Client: What is the target?

Consultant: The THUMP domain of ribosomal RNA large subunit methyltransferase K/L from Pseudomonas savastanoi pv. phaseolicola. The site spans helices, loops and a short stretch of strand.

Client: The target sequence is: TAYRLCLWSRLANRVLLVLKRFPMKDAEDLYHGVLDVEWQDHLESDGTIAVEFSGHGSGIDNTHFGALKVKDAIVDKLRTPDGERPSVDKINPDLRVHLRLDRGEAILSLDL

My starting antibody Fv is: VH: EVKLEESGGGLVQPGGSMKLSCAASGFELAFYQMDWVRQSPEKGLEWVAEIKYYSLNYAIHYAESVKGRFTVSRDDSKSSVYLQMNSLRAEDTGIYYCSGRRVDYWGQGTLVTVSA VL: QVVLTQSPGIMSASPGEKVTITCSASSSVEDVYWFQQKPGTSPKLWIYSTSVLQSGVPARFRGSGSGTSYSLTISRMEAEDAATYYCQQQYSIPYTFGGGTKLEIK

Predicted structure:
């Protein structure tokens, strides 16, 4: 499964591992859909992330706002009881996350 | 539409206790984080506490100034969030707001006055 | 904990003037949130995470900054913009607010 996904992604000039697909009608659906992923399987609480958001619709007409909502969900999931959380690093992140919105469906991926 | 309404404020002596309530409507409280924020002329806006929901194990965080004295709780079946305040001090005086979905929605606030 | 220092504390502006309000953090916070509050009302989220205007916020508002230095700018002051503006960081607990900037119309 991972081998087939990697092969197709290389033909599209990117290596993406799809984590989840979910319907979304608004920013609330986006936030909750991302929040439900077990982010601790992919990133330490003191790690770094970068988020890219592409597409429009579902009440999201600003991709920067969409990327921020995705980032908020990851941070909220990983914040520890003593307040530690992932930081944003746009240049050399530990984890690159991509959210694509296509016809009301969110496709959440890791960019390897 | 989304509506948050705080109640339970009033006058209390130092060392006393008070419980604030926040009634929520227009959204399903069970799926959202809720916060308490207070405001005074001397200190401006101060975040007090957050309480998460079941997907985040109802995790709770407090401002250092209230830790050990205040307890936040929620009852999703009554669409309500509460702030139990004990060992009150003069510096706790202010307007207490609940805010929903982090800071997206705010109630009108309830005034707490701690004075001898 | 992170201290946010807003400047100025109070200012006045005439209609049409450019207004800039600053928010300086004692350590890096990635983003700040901006709130508008008018007398007798609760705060309203005005700018989401540094630069994204909330729905209904006039296009004359702009948020910018990074690291420890952030600002809210009004390109042309309107009478309805008279209010107190607060910045907040949500990077580290406790989530702290700036002291506020009271903006008055001349």
């Amino acid at each position: 499964t991972a081998y087939r996904l990697c092969l197709w992604s290389r033909l599209a000039n990117r290596v993406l591992l799809v984590l989840k697909r979910f319907p979304m009608k608004d920013a609330e659906d986006l936030y909750h859909g991302v929040l439900d992923v077990e982010w601790q399987d992919h990133l330490e609480s003191d790690g770094t992330i970068a988020v890219e958001f592409s597409g429009h619709g579902s009440g999201i007409d600003n991709t920067h706002f969409g990327a921020l909502k995705v980032k908020d969900a990851i941070v909220d999931k990983l914040r520890t009881p003593d307040g530690e959380r992932p930081s944003v690093d746009k240049i050399n992140p530990d984890l690159r996350v991509h959210l694509r919105l296509d016809r009301g469906e969110a496709i959440l991926s890791l960019d390897l | 539409e989304v509506k948050l309404e705080e109640s339970g404020g009033g006058l209390v002596q130092p060392g006393g206790s008070m419980k604030l309530s926040c009634a929520a409507s227009g959204f399903e409280l069970a799926f959202y984080q809720m916060d308490w924020v207070r405001q005074s002329p001397e200190k401006g806006l101060e975040w007090v506490a957050e309480i998460k929901y079941y997907s985040l194990n109802y995790a709770i965080h407090y401002a250092e100034s209230v830790k050990g004295r205040f307890t936040v709780s929620r009852d999703d079946s009554k669409s309500s969030v509460y702030l139990q305040m004990n060992s009150l001090r003069a510096e706790d005086t202010g307007i207490y707001y609940c805010s929903g979905r982090r800071v997206d929605y705010w109630g009108q606030g309830t005034l707490v006055t701690v004075s001898a | 904990q992170v201290v946010l220092t807003q400047s100025p504390g109070i200012m006045s502006a005439s209609p049409g003037e450019k207004v800039t309000i600053t928010c300086s953090a004692s350590s890096s916070v990635e983003d700040v949130y901006w709130f508008q509050q008018k007398p007798g009302t609760s705060p309203k989220l005005w700018i989401y995470s540094t630069s994204v205007l909330q729905s209904g916020v006039p296009a004359r508002f702009r948020g910018s900054g990074s690291g420890t230095s952030y600002s809210l700018t009004i390109s042309r002051m309107e009478a309805e913009d008279a209010a107190t503006y607060y910045c907040q960081q949500q990077y580290s607990i406790p989530y702290t607010f700036g002291g506020g900037t009271k903006l008055e119309i001349k």

Consultant: Numbering is sequential along each chain. Binder residues carry VH or VL, and all others are the target's. Structures and effects alike come from comparing predicted interfaces, not from measurement. Each variant is judged against the reference, the best design so far.

Client: What about VH F to L at position 31, with VL E to Y at 30 and S to L at 49?

Consultant: That is a large predicted loss, with no reliable pose. VL E30, in CDR-L1, normally pairs with R85 and hydrogen-bonds to the V88 backbone. Tyrosine lacks its charge, though any of the mutations could be responsible.

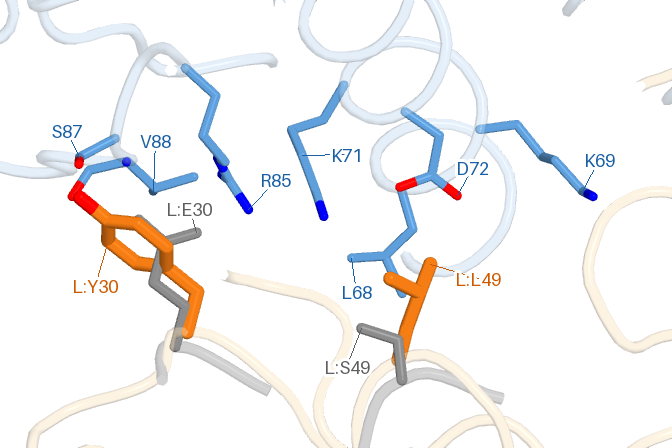
VL E to Y at 30 and S to L at 49, overlaid on the reference pose near L68, R85 and V88, with old side chains gray, new ones orange and target residues blue. Only one of the repeated predictions is pictured each time, with dashes for its possible hydrogen bonds; only those that persist from model to model count as bonds in the text.

Client: VH E to N at position 28, and VL V to G at 52?

Consultant: These are expected to enhance affinity, making this the reference. VH position 28 has no stable contact either way. VL G52 gives up packing against F65, and VL Y48 loses its bond to D72, but VL S49 bonds to H64 and VH R102 gains a salt bridge with D72. The smaller residue may let the interface resettle.

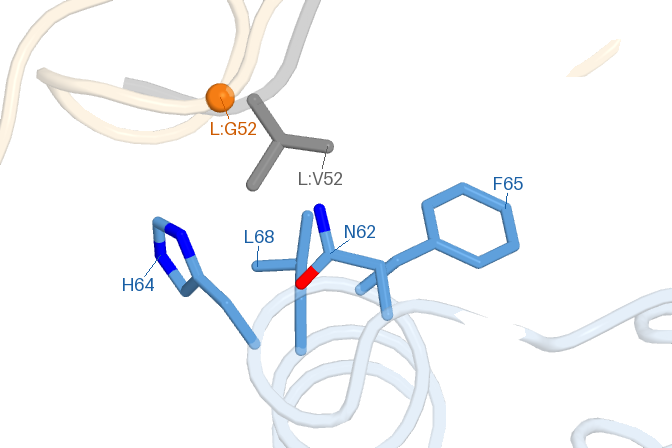
VL G replacing V at 52, near H64 and F65.

Client: VH Y to F at position 32 and L to F at 56, plus VL Y to N at 33?

Consultant: The model makes this much less likely to bind. VH F32 lacks the hydroxyl that presumably bonded to E28. VH F56 packs much as leucine does, but nearby VH K52 loses its salt bridge with D76.

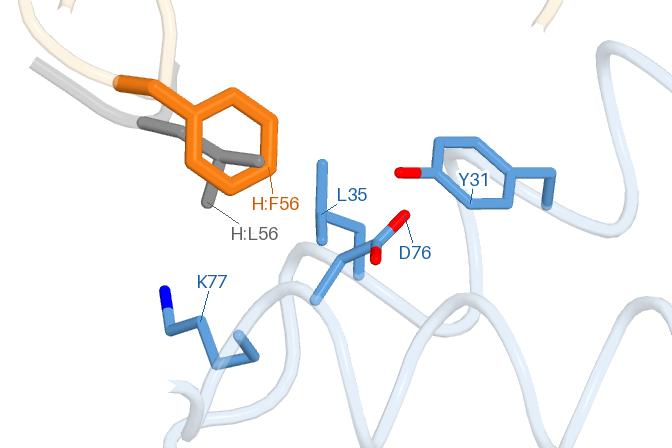
VH L to F at 56, near L35 and D76.

Client: VL Y to W at position 33, S to N at 51 and Y to Q at 91?

Consultant: A predicted loss. VL W33 gains packing on L68 and VL N51 bonds to H64, but VL Q91, in CDR-L3, gives up tyrosine's packing on R85 and bond to S87. Those contacts may matter more.

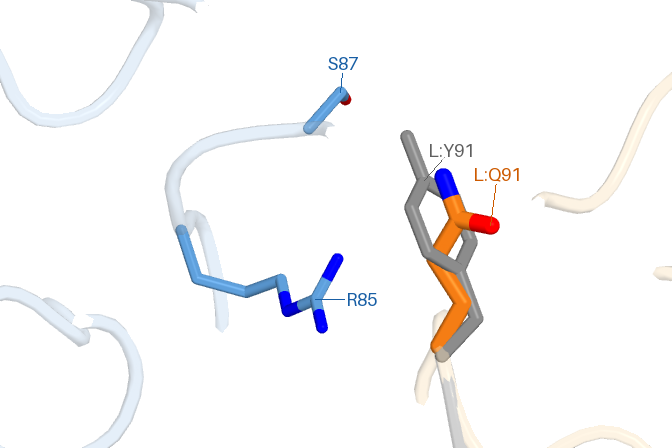
VL Y to Q at 91, beside R85 and S87.

Client: VL E to L at position 30 and I to T at 93?

Consultant: Predicted affinity falls sharply, and no convincing pose emerges. Leucine cannot form the R85 salt bridge, and threonine offers less surface where VL I93 rests against R79.

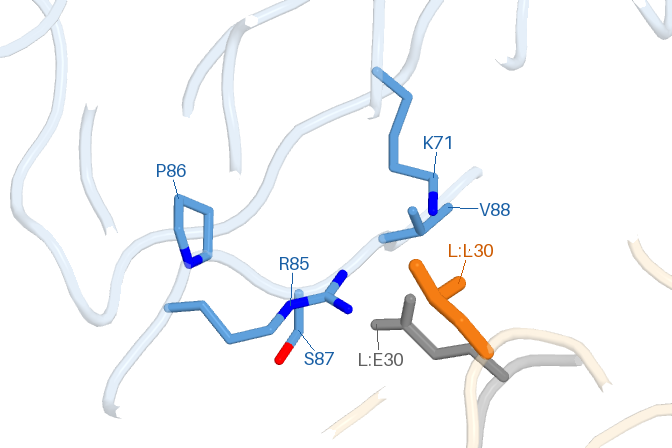
VL E to L at 30, overlaid on the reference pose near R85 and V88.

Client: VH F to S at position 31, with VL Y to W at 91?

Consultant: Binding looks far less likely, with the model unable to place the antibody confidently. VH F31 bonds to H32 through its backbone, which serine could also do, so lost ring bulk or the larger VL W91 may be responsible.

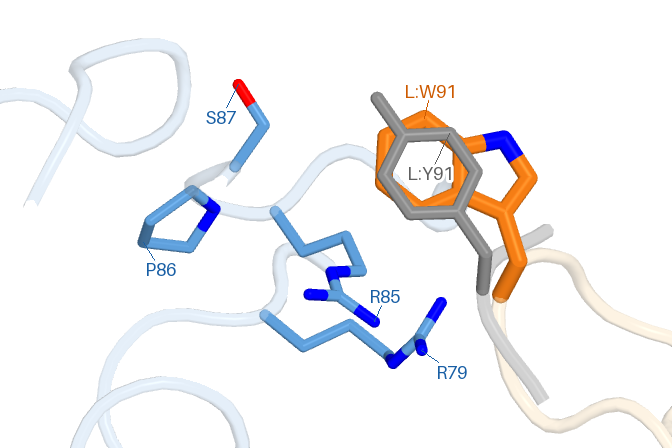
VL Y to W at 91, near R85 and S87.

Client: VL E to D at position 30 and I to Y at 93?

Consultant: This predicted gain becomes the reference. The shorter acid keeps the R85, S87 and V88 contacts, while VL Y93 reaches G83 as well as R79. Neighbouring VL D31 also pairs with K71.

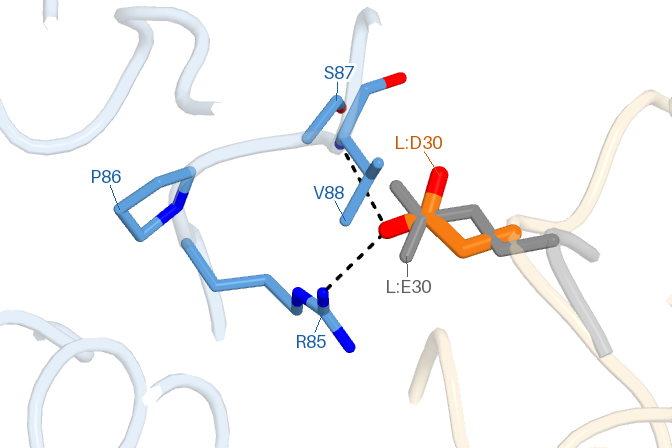
VL E to D at 30, near R85, S87 and V88.

Client: VH L to Y at position 56, and VL D to T at 30?

Consultant: Expect greatly reduced affinity, with no dependable pose. Threonine removes the charge facing R85, and tyrosine may crowd the spot where VH L56 meets D76.

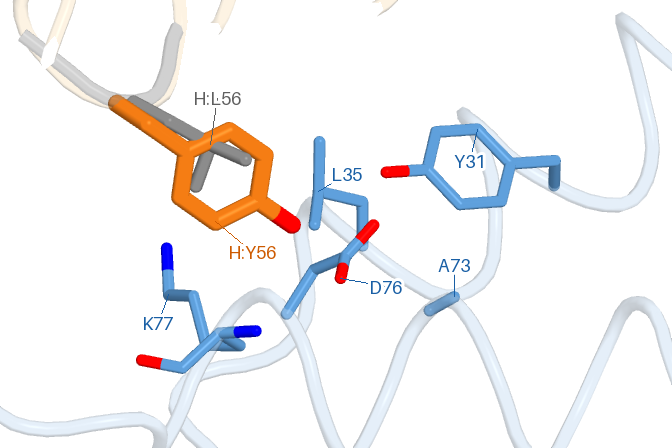
VH L to Y at 56, overlaid on the reference pose near L35 and D76.

Client: VH F to Y at position 31, and VL Y to I at 93?

Consultant: Predicted affinity is essentially unchanged, so the reference stays. Either ring at VH 31 packs against H32. VL I93 keeps R79 but loses G83, suggesting that contact is dispensable.

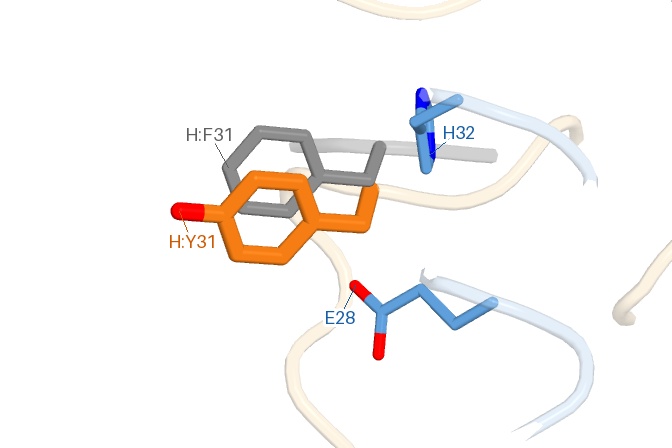
VH F to Y at 31, beside E28 and H32.

Client: VH R to N at position 102, with VL Y to W at 91?

Consultant: The predicted loss is large. In CDR-H3, neutral VH N102 forfeits salt bridges with D72 and D76. VL W91 still packs on R85 and S87 but loses the S87 hydrogen bond.

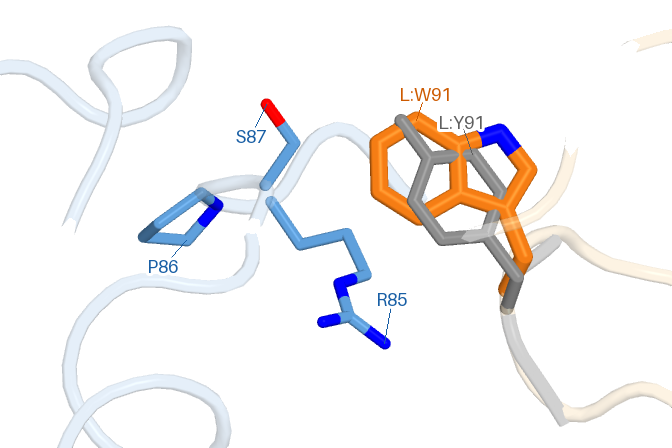
VL Y to W at 91, near R85, P86 and S87.

Client: VH R to Y at position 102, with VL D to I at 30 and Y to I at 93?

Consultant: By the model, this is far less likely to bind and has no credible pose. VL I93 has been tolerated before, so suspicion falls on the lost charges facing D72, D76 and R85.

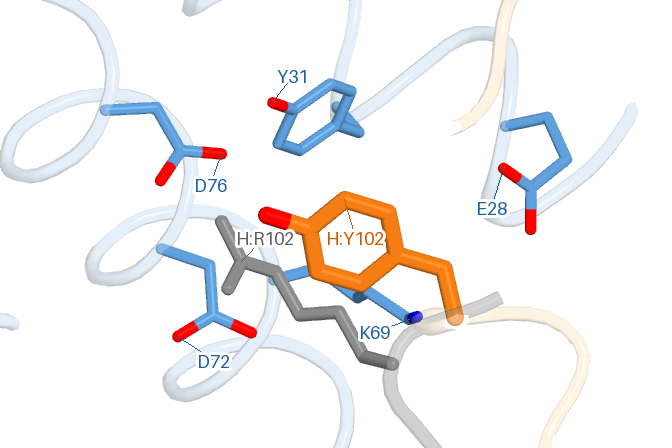
VH R to Y at 102, overlaid on the reference pose near D72 and D76.

Client: VH R to N at position 102, and VL D to Y at 30?

Consultant: These should greatly reduce affinity, the model says, and the pose is uncertain. The same salt-bridging charges disappear together, so their shares cannot be separated.

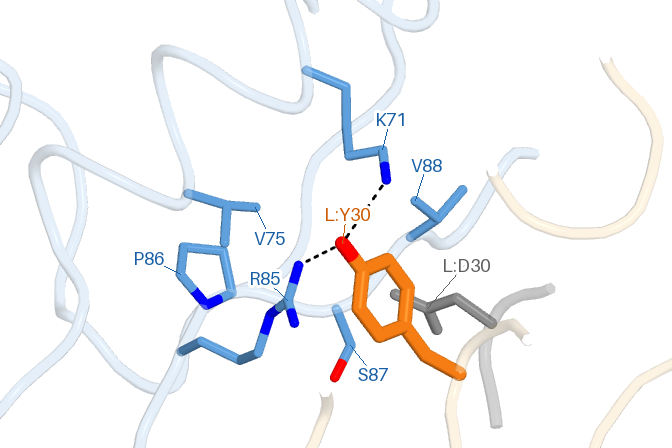
VL D to Y at 30, near K71, R85 and V88.

Client: VL S to Q at position 51 and Y to W at 91?

Consultant: A steep predicted loss follows. VL Q51 only grazes H64, as serine does, and VL S49 loses its bond there. VL W91 again misses the S87 bond, plausibly for want of a hydroxyl.

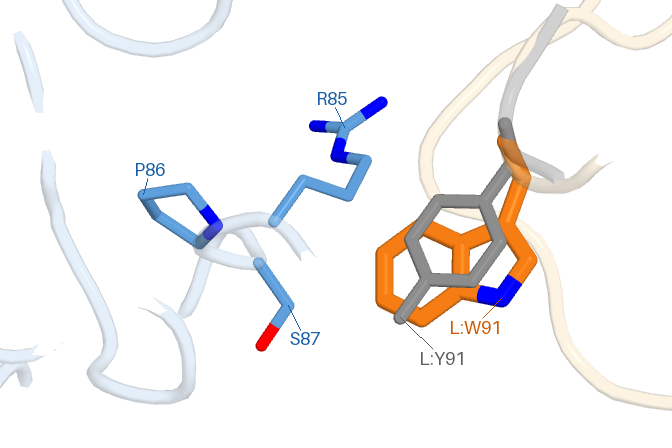
VL Y to W at 91, beside R85 and S87.

Client: VH S to K at position 55, and VL Q to E at 90?

Consultant: This is more likely to bind, by the model, and becomes the reference. In CDR-H2, serine only brushes L35, whereas lysine lies along H32 and L35 and pairs with D36. VL E90 gains a backbone bond to R79. The gain comes despite VH K52 leaving D76 and approaching positively charged R79.

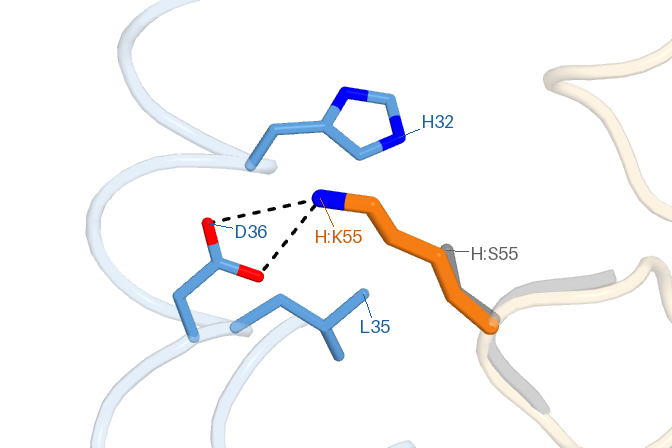
VH S to K at 55, near H32, L35 and D36.

Client: VL E to I at position 90 and Y to W at 91?

Consultant: Affinity is expected to drop heavily. Both keep their backbone bonds to R79, but the S87 bond goes, along with an acid near the target's arginines. Every variant with VL W91 fares poorly in prediction, though none tests it alone.

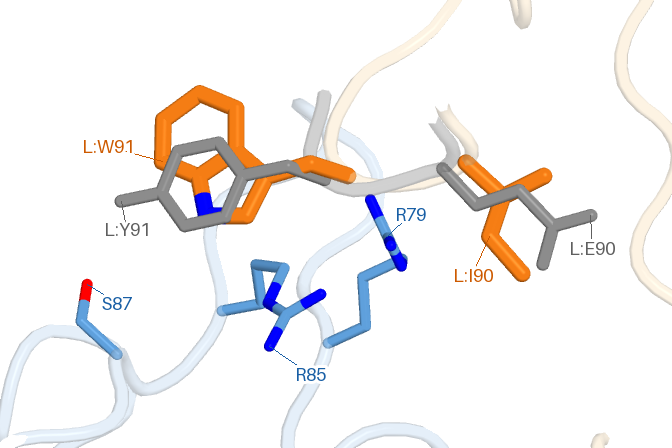
VL E to I at 90 and Y to W at 91, near R79, R85 and S87.

Client: VH R to K at position 102, and VL G to N at 52?

Consultant: That gives a major predicted loss. VH R102 pairs with E28 in this reference, while lysine pairs with D72 and D76, and VL N52 packs on H64. VH K55 loses its packing on H32 and VH H61 its bond to P81, but the contacts do not clearly explain so large a drop.

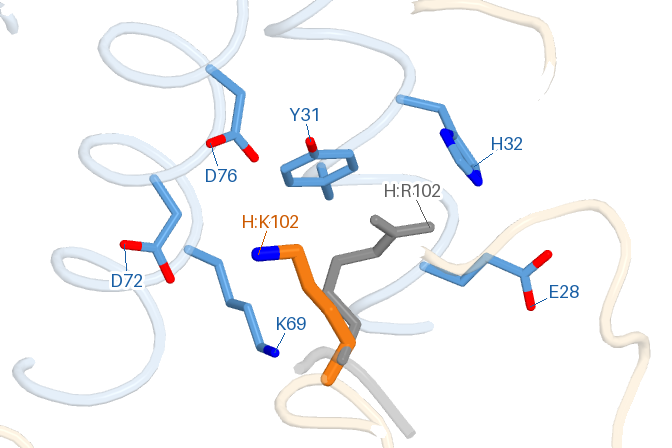
VH R to K at 102, near E28, D72 and D76.

Client: VH Y to H at position 53, R to D at 101 and D to Q at 104?

Consultant: Together they are expected to enhance affinity, and they are kept. VH H53 bonds to Y31 and packs against Y31 and H32. VH D101 trades arginine's D76 bridge for one with K69, and VH K52 regains D76, perhaps helped by less crowding of positive charge. VH Q104 makes no stable contact.

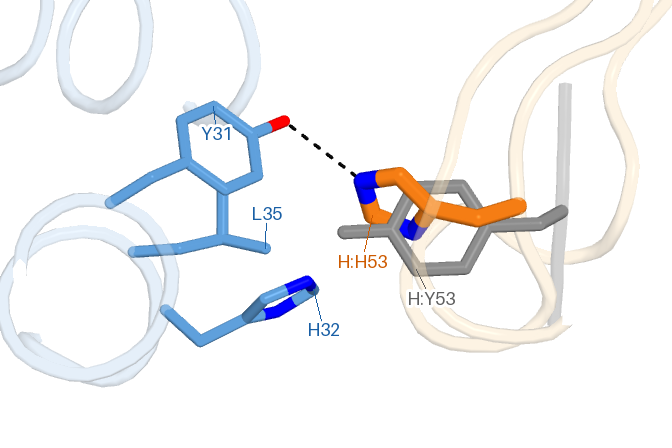
VH Y to H at 53, near Y31 and H32.

Client: Which design is best overall?

Consultant: This last one, a large predicted gain over the start, with a confidently modelled interface. It carries VH N28, H53, K55, D101 and Q104, and VL D30, G52, E90 and Y93.

Its sequence is: VH: EVKLEESGGGLVQPGGSMKLSCAASGFNLAFYQMDWVRQSPEKGLEWVAEIKHYKLNYAIHYAESVKGRFTVSRDDSKSSVYLQMNSLRAEDTGIYYCSGDRVQYWGQGTLVTVSA VL: QVVLTQSPGIMSASPGEKVTITCSASSSVDDVYWFQQKPGTSPKLWIYSTSGLQSGVPARFRGSGSGTSYSLTISRMEAEDAATYYCQQEYSYPYTFGGGTKLEIK

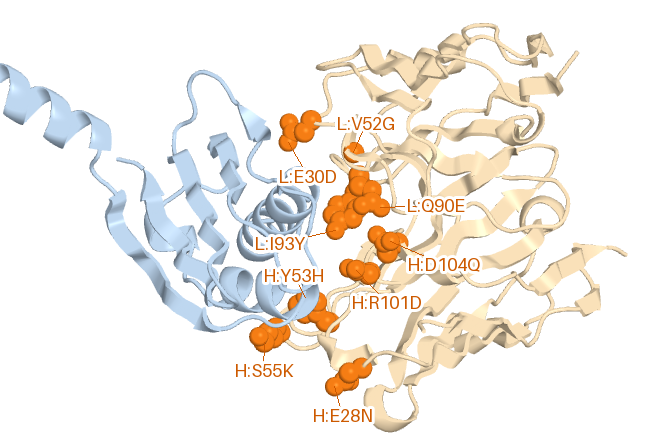
The final complex, with the target pale blue, the binder pale orange and side chains differing from the start as orange spheres.

Client: What does this target want from a binder?

Consultant: The predictions favor matched charges: acids at VL 30, VL 31 and VH 101 facing R85, K71 and K69, lysines at VH 52 and 55 facing D76 and D36, and arginine at VH 102 between D72 and D76. They also favor rings at VH 31, 32 and 53 against E28, Y31 and H32, and tyrosine at VL 91 for R85 and S87. VL 93 accepts isoleucine or tyrosine against R79.

They disfavor uncharged residues at VL 30, replacing VH R102 or VL Y91, and aromatics at VH 56. Since the mutations come in groups, each preference remains an inference.